A minibinder against bacterial phosphoglycolate phosphatase

The starting design is a 73-residue helical minibinder that lays its first two helices across a largely helical face of a bacterial phosphoglycolate phosphatase. All structures and binding effects described here are computed, and none has been measured.

Target sequence: MKVVIFDMDGTLVDSKKDITTSVNYIREKHYGLEPLSEEYIVEVINMEVRNLPKLFYGTEHYEDRDRELFEIHYANQCIQNPYLYDGIKETLEELVESSVKISVATNAPTPFAKRILKHLRVDEMFDVIIGADRVENSKPDPQMLHHILNHYKYDEKKDIAWMVGDNSKDMLSAKAAGIESMFATWGFTPQADHDIIVYEPKEILGIVL

Starting binder sequence: DEIVREQLEIMPKLLKDVAEDGEEADDIKFYLTVLGRYIKDIAKYADKEIVEKFKEIYEELAKLYEEAKRKEQ

At one end of the interface, I3, E6, Q7 and I10 of the binder's helix 1 meet a patch formed by the target's Y25, K29, H30, L69 and I72. Helix 2 runs alongside, placing Y38 against the target's E68, L69 and I72, and F30 and Y31 against its P111 and F112. At the other end, the binder's D17, E24 and D27 form salt bridges with the target's R115, K114 and R134. Each step makes one or two swaps in the best design so far, the incumbent, and is judged against it.

Step 1. The first swap is Y to H at position 31, in helix 2, where the tyrosine rests on the target's P111 and F112. Following this swap, the target is predicted to be bound about as well as by the incumbent. The histidine only grazes P111, so a smaller ring seems tolerable even with less contact. The starting design remains the incumbent.

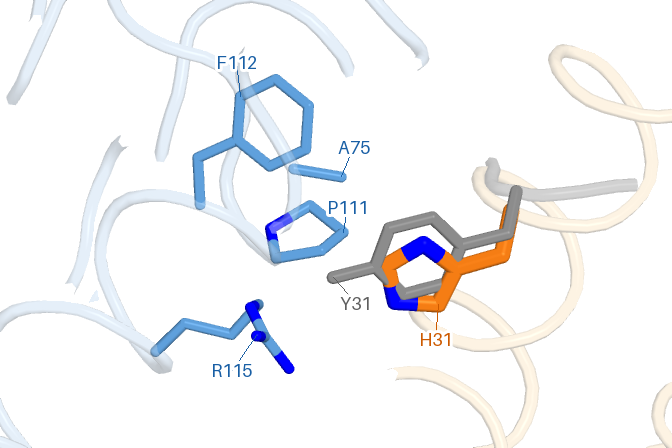
Y to H at binder position 31, with the old side chain in gray, the new one in orange and the target's A75, P111, F112 and R115 in blue. These views use one predicted model apiece and draw its polar contacts as dashes; the discussion ignores those that don't recur across predictions.

Step 2. Next comes Q to M at position 7, in helix 1. The glutamine hydrogen-bonds to the backbone of the target's L69 and lies against its I72. The binder bearing methionine is predicted to engage the target more tightly than the incumbent does. The hydrogen bond is gone, but the new side chain fits among the target's Y25, L69, I72 and H73. A flexible, nonpolar chain probably suits this aliphatic and aromatic patch better than an amide. The swap is carried forward.

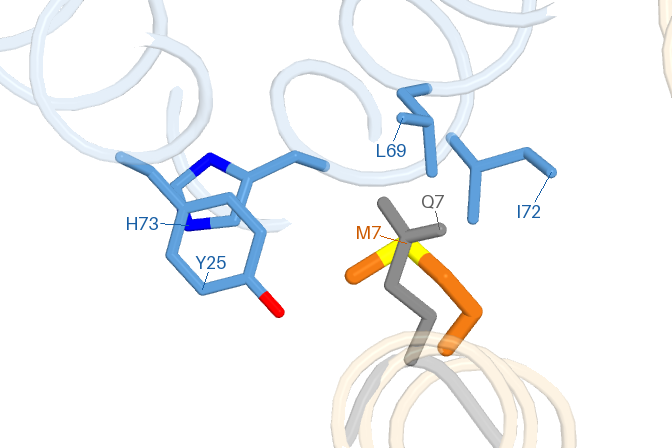
Q to M at binder position 7, with the target's Y25, L69, I72 and H73.

Step 3. The swap is D to A at position 27, in helix 2. The aspartate sits against the target's P111 and K114 and makes salt bridges with K114 and R134. Swapping in alanine is expected to leave a much weaker binder. Only the contact with P111 survives. The likely cost is that a methyl group offers no polar partner to this basic part of the target. The aspartate stays.

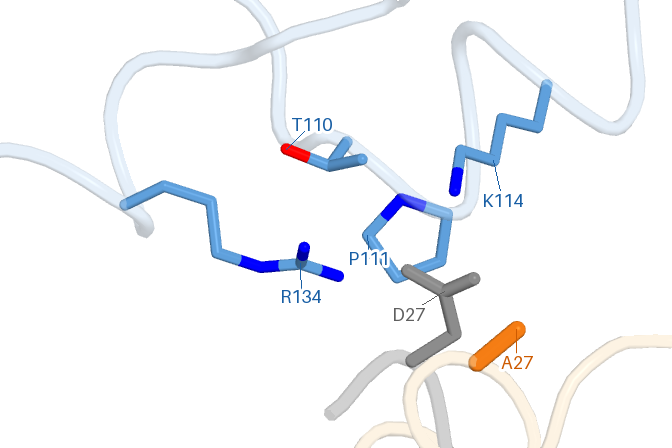
D to A at binder position 27, with the target's T110, P111, K114 and R134.

Step 4. One residue earlier in helix 2, the swap is D to Y at position 26, where the aspartate just brushes the target's R134. If tested, this variant should come out roughly level with the incumbent, by prediction. The tyrosine lies against R134 and hydrogen-bonds to the backbone of the target's D133. The binder's E24 also gains a salt bridge with R134, but its D27 now sits near the like charge of D133. These effects may cancel, and the swap is not kept.

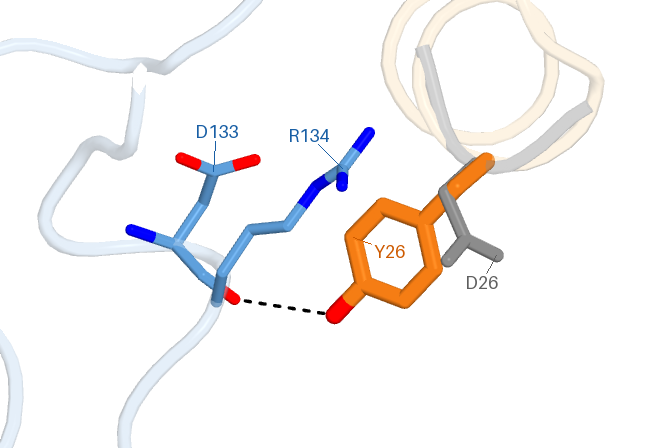
D to Y at binder position 26, with the target's D133 and R134.

Step 5. Two swaps come together, M to I at position 11 and D to Q at position 27. The methionine, in helix 1, hardly reaches the target's I72, while the aspartate bridges to its K114 and R134. After both swaps, the binder shows approximate parity in predicted affinity with the incumbent. The isoleucine settles against I72. The glutamine loses the salt bridges but still lies against the target's P111 and K114, and hydrogen-bonds to the P111 backbone. Elsewhere, the binder's E23 picks up a salt bridge with the target's R115. Set beside the alanine result, this suggests that a neutral polar side chain may serve at position 27, although the isoleucine or the other shifts could be masking a loss. Neither swap is kept.

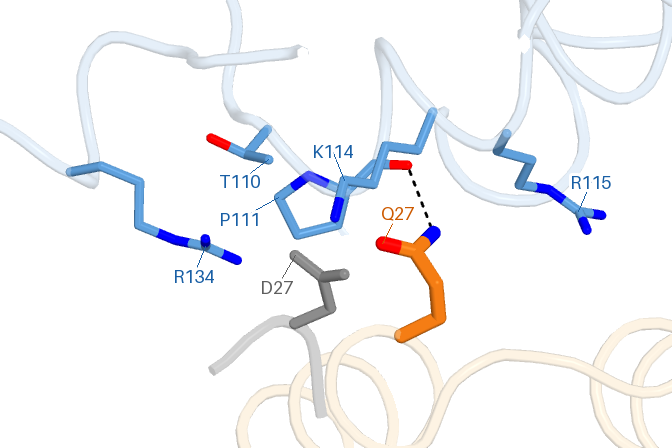
D to Q at binder position 27, with the target's T110, P111, K114, R115 and R134.

Step 6. This step pairs M to Q at position 7 with P to A at position 12, both in helix 1. The methionine touches the target's Y25, L69, I72 and H73, and the proline has no lasting contact. Following these swaps, the target is expected to be bound about as well as by the incumbent. The glutamine recovers its hydrogen bond to the L69 backbone, and the binder's I10 and M11 close onto the target's I72. Since step 2 favored methionine, the tie calls for some caution. The alanine stays clear of the target but may compensate by steadying the helix, an idea no single swap tests. The incumbent keeps M7 and P12.

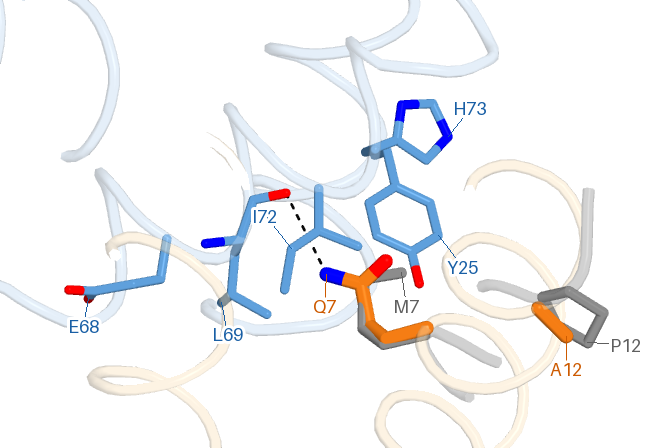
M to Q at binder position 7 and P to A at position 12, with the target's Y25, E68, L69, I72 and H73.

Step 7. Again in helix 1, the swaps are E to V at position 6 and K to E at position 13. The glutamate lies against the target's Y25, hydrogen-bonds to it and forms a salt bridge with its K29. The lysine only skims the target's N76 and I79. The binder bearing both swaps is predicted to engage the target less tightly than the incumbent does. Valine still touches Y25 but makes neither polar interaction, and the new E13 finds no steady partner. The lost interactions at position 6 are the more obvious explanation, though the two swaps cannot be separated. Both are dropped.

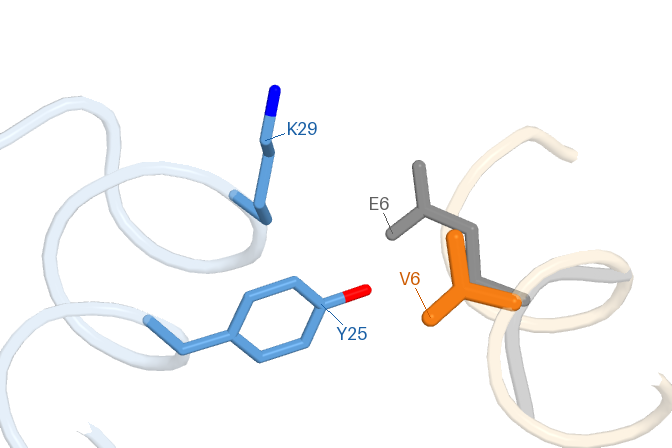
E to V at binder position 6, with the target's Y25 and K29.

Step 8. The swap is Y to E at position 31, where the incumbent's tyrosine rests on the target's P111. Swapping in glutamate is predicted to leave a far weaker binder. The new side chain leaves the proline and forms a salt bridge with the target's R115, while the binder's D17 loses its own bridge to that arginine. The acid seems to compete for a partner that is already engaged, and it gives up the ring to do so. Tyrosine is retained.

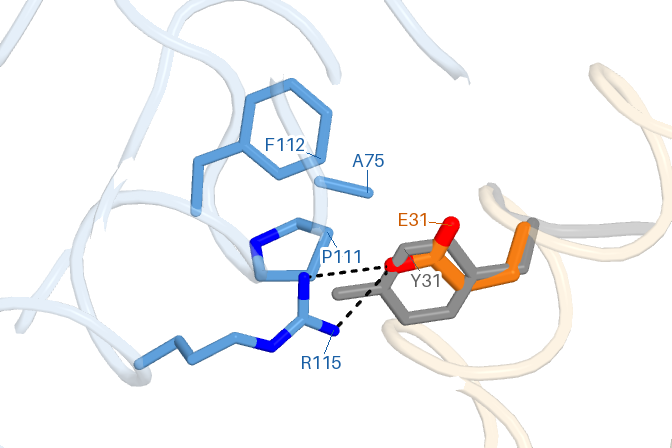
Y to E at binder position 31, with the target's A75, P111, F112 and R115.

Step 9. Next door in helix 2, the swap is F to K at position 30. The phenylalanine nestles among the target's E71, P109, P111 and F112. If tested, the lysine variant is expected to come out far behind the incumbent. Lysine makes a salt bridge with E71 and still touches both prolines, but it loses F112. A thin, charged chain is probably a poor substitute for an aromatic face on this mostly nonpolar surface, even with a counter-charge at hand. The swap is discarded.

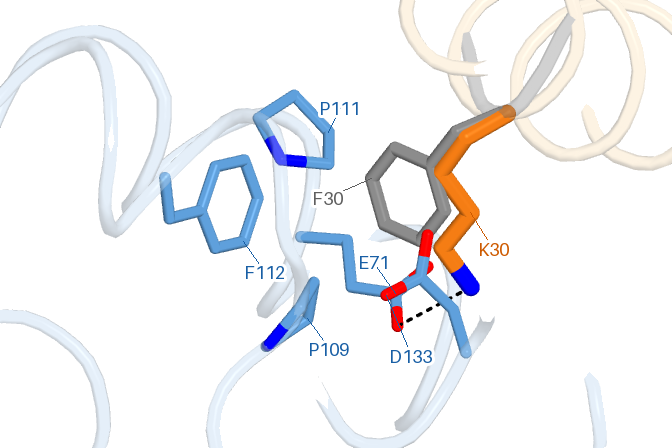
F to K at binder position 30, with the target's E71, P109, P111, F112 and D133.

Step 10. A turn further along helix 2 comes V to E at position 34. The valine lies against the target's E68, E71 and I72. After this swap, the binder shows a loss in computed affinity relative to the incumbent. The glutamate touches only E71, bringing two negative charges together, and the binder's F30 and R37 lose their contacts with the target's E71 and E68, respectively. Repulsion and looser packing are the likely causes. Valine stays.

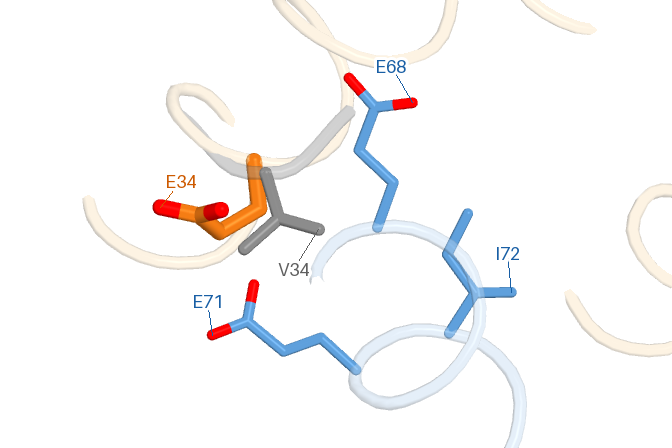
V to E at binder position 34, with the target's E68, E71 and I72.

Step 11. Back in helix 1, the swap is L to K at position 14, where the leucine sits against the target's A75. Following this swap, the target is predicted to be bound much worse than by the incumbent. The lysine gives up A75 and places its charge near the target's R115. Trading a hydrophobic contact for repulsion plausibly accounts for the drop, and the leucine is kept.

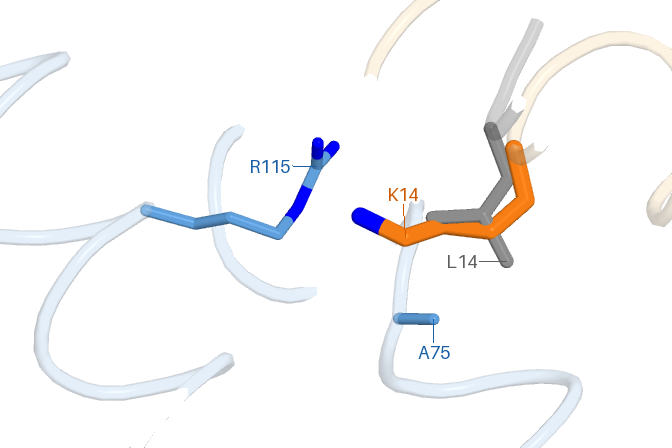
L to K at binder position 14, with the target's A75 and R115.

Step 12. This step combines E to S at position 24, in the loop between helices 1 and 2, with D to I at position 41, in helix 2. The glutamate bridges to the target's K114. The aspartate bridges to the target's R65 but also lies near its acidic D64. The binder bearing both swaps is modelled to engage the target about as tightly as the incumbent does. Serine scarcely reaches K114, while isoleucine rests against the target's D64, R65 and E68. Either these salt bridges contribute little, or the new packing and the relief of repulsion make up for them. The incumbent is unchanged.

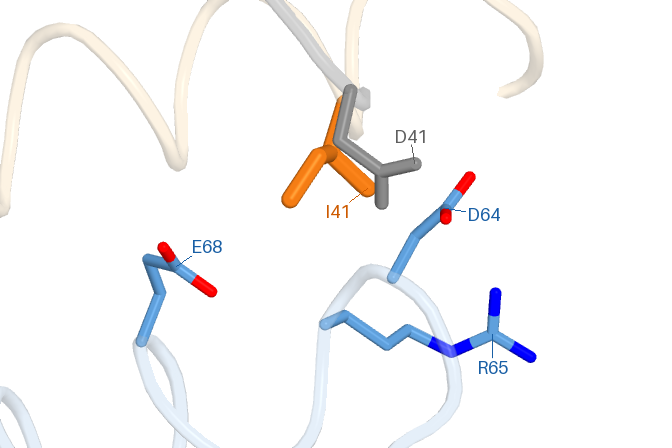
D to I at binder position 41, with the target's D64, R65 and E68.

Step 13. The swaps are E to Q at position 24 and D to E at position 26. The old residues, respectively, bridge to the target's K114 and graze its R134. Swapping in the pair is predicted to leave an about equally good binder. Glutamine replaces the salt bridge to K114 with a hydrogen bond, and the longer acid at position 26 lies against R134. Taken with steps 4 and 12, this suggests that both positions are forgiving. Neither swap is carried forward.

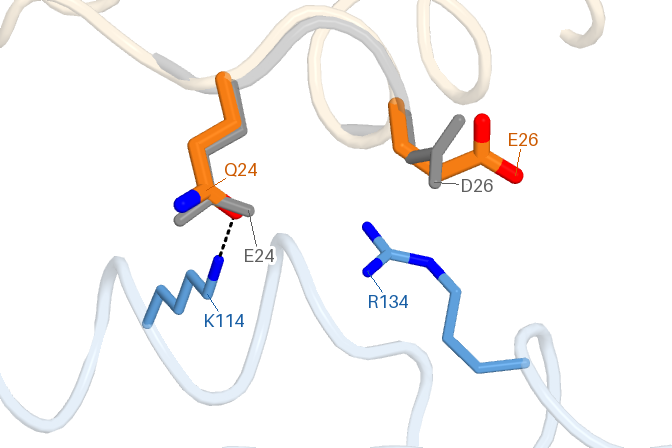
E to Q at binder position 24 and D to E at position 26, with the target's K114 and R134.

Step 14. Here E to D at position 23 comes with F to W at position 30. The glutamate, in the loop, has no steady contact, while the phenylalanine touches the target's E71, P109, P111 and F112. If tested, this variant should come out ahead of the incumbent, by prediction. Tryptophan keeps all those partners and extends to the target's D133, whereas the new aspartate stays off the target. Broader coverage by the larger ring is a reasonable explanation and fits the lysine result, but the gain belongs to the pair, since D23 could act through the shape of the loop. Both swaps enter the incumbent.

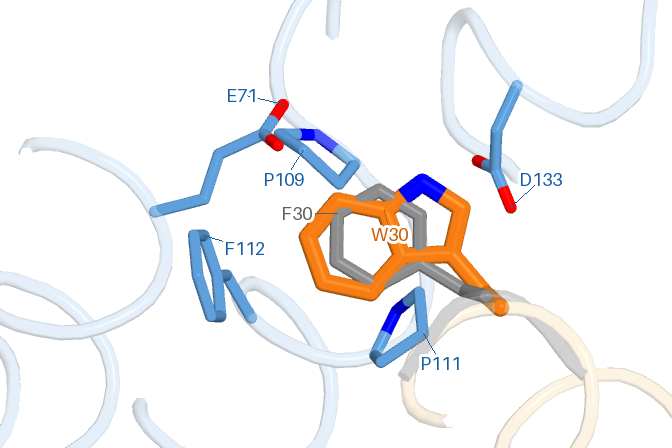
F to W at binder position 30, with the target's E71, P109, P111, F112 and D133.

Step 15. In helix 3, the swap is E to R at position 59, a residue with no persistent target contact. After this swap, the binder shows near parity in predicted affinity with the incumbent. The arginine does not engage the target either, so the charge reversal is presumably too remote to matter. It is not kept.

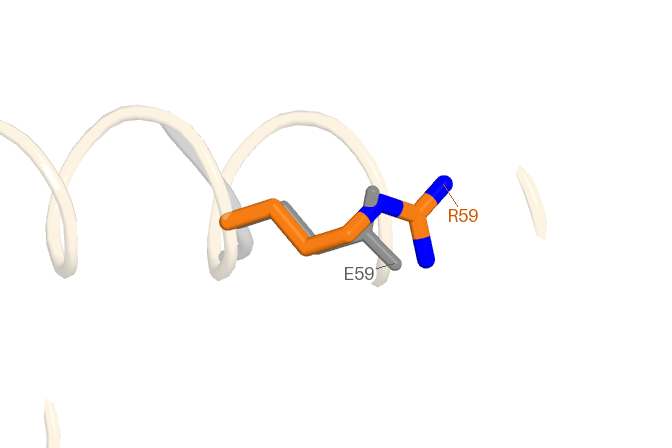
E to R at binder position 59, with no target residue near enough to draw.

Step 16. The swap is Y to I at position 31, where the tyrosine still rests on the target's P111. Following this swap, the target is expected to be bound far worse than by the incumbent. Isoleucine makes no steady contact, so hydrophobicity alone appears insufficient. Of the replacements tried here, only histidine holds its own, albeit in the starting design, which points to a preference for a flat aromatic ring. Because histidine itself hardly touches P111, the contacts do not fully explain the pattern. Tyrosine stays.

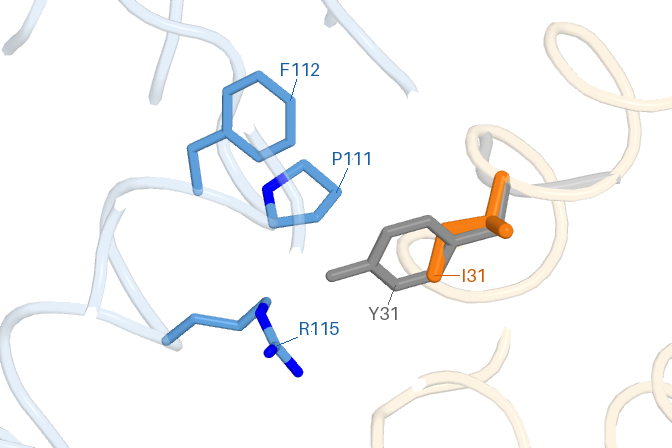
Y to I at binder position 31, with the target's P111, F112 and R115.

Step 17. The swap is I to V at position 57, in helix 3, where the isoleucine makes no lasting contact with the target. The binder bearing valine is predicted to engage the target about as tightly as the incumbent does. Valine also stays clear of the interface. The binder's Y45 gains a hydrogen bond to the target's R65, with no evident benefit, and the swap is not kept.

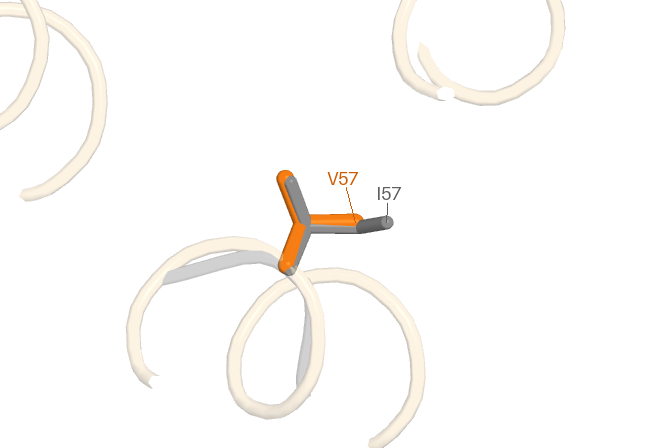
I to V at binder position 57, with no target residue near enough to draw.

The best design overall is the one from step 14, carrying Q to M at position 7, E to D at position 23 and F to W at position 30. It is predicted to bind far better than the starting design, and its interface is modelled with confidence.

Final binder sequence: DEIVREMLEIMPKLLKDVAEDGDEADDIKWYLTVLGRYIKDIAKYADKEIVEKFKEIYEELAKLYEEAKRKEQ

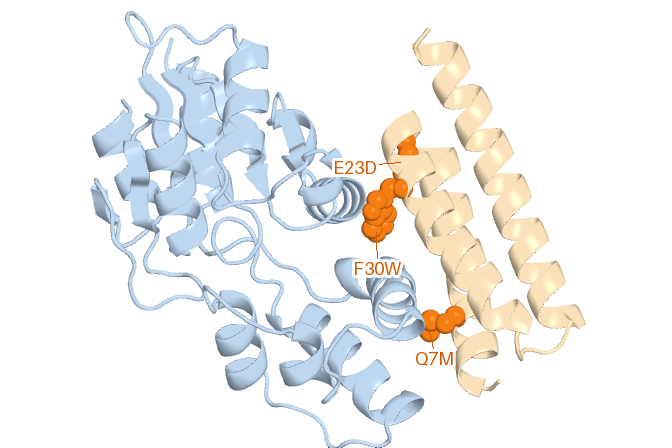
The whole final complex, with the target in pale blue, the binder in pale orange and the side chains that differ from the start as orange spheres.

The predictions favor a binder that covers the target's nonpolar patches and offers polar partners to the basic residues around them. On helix 1, they favor methionine at position 7 for the target's Y25, L69, I72 and H73, with the caveat from step 6, and leucine at position 14 for its A75. On helix 2, they favor a large aromatic at position 30 over the target's P109, P111 and F112, an aromatic ring at position 31, and a compact nonpolar residue such as valine at position 34. Position 27 wants aspartate, or possibly glutamine, facing the target's K114, and glutamate at position 6 probably helps through the target's Y25 and K29. The binder's I3, D17 and Y38 also sit in the final interface but are never varied. Positions 24, 26 and 41 look more permissive, as do 57 and 59, away from the target.

What the predictions advise against is alanine at position 27, isoleucine or glutamate at 31, and lysine at 30. They also disfavor a positive charge at position 14, near the target's R115, and a negative one at 34, beside its E71. On this surface, a new salt bridge is not predicted to repay the loss of a well-seated aromatic ring.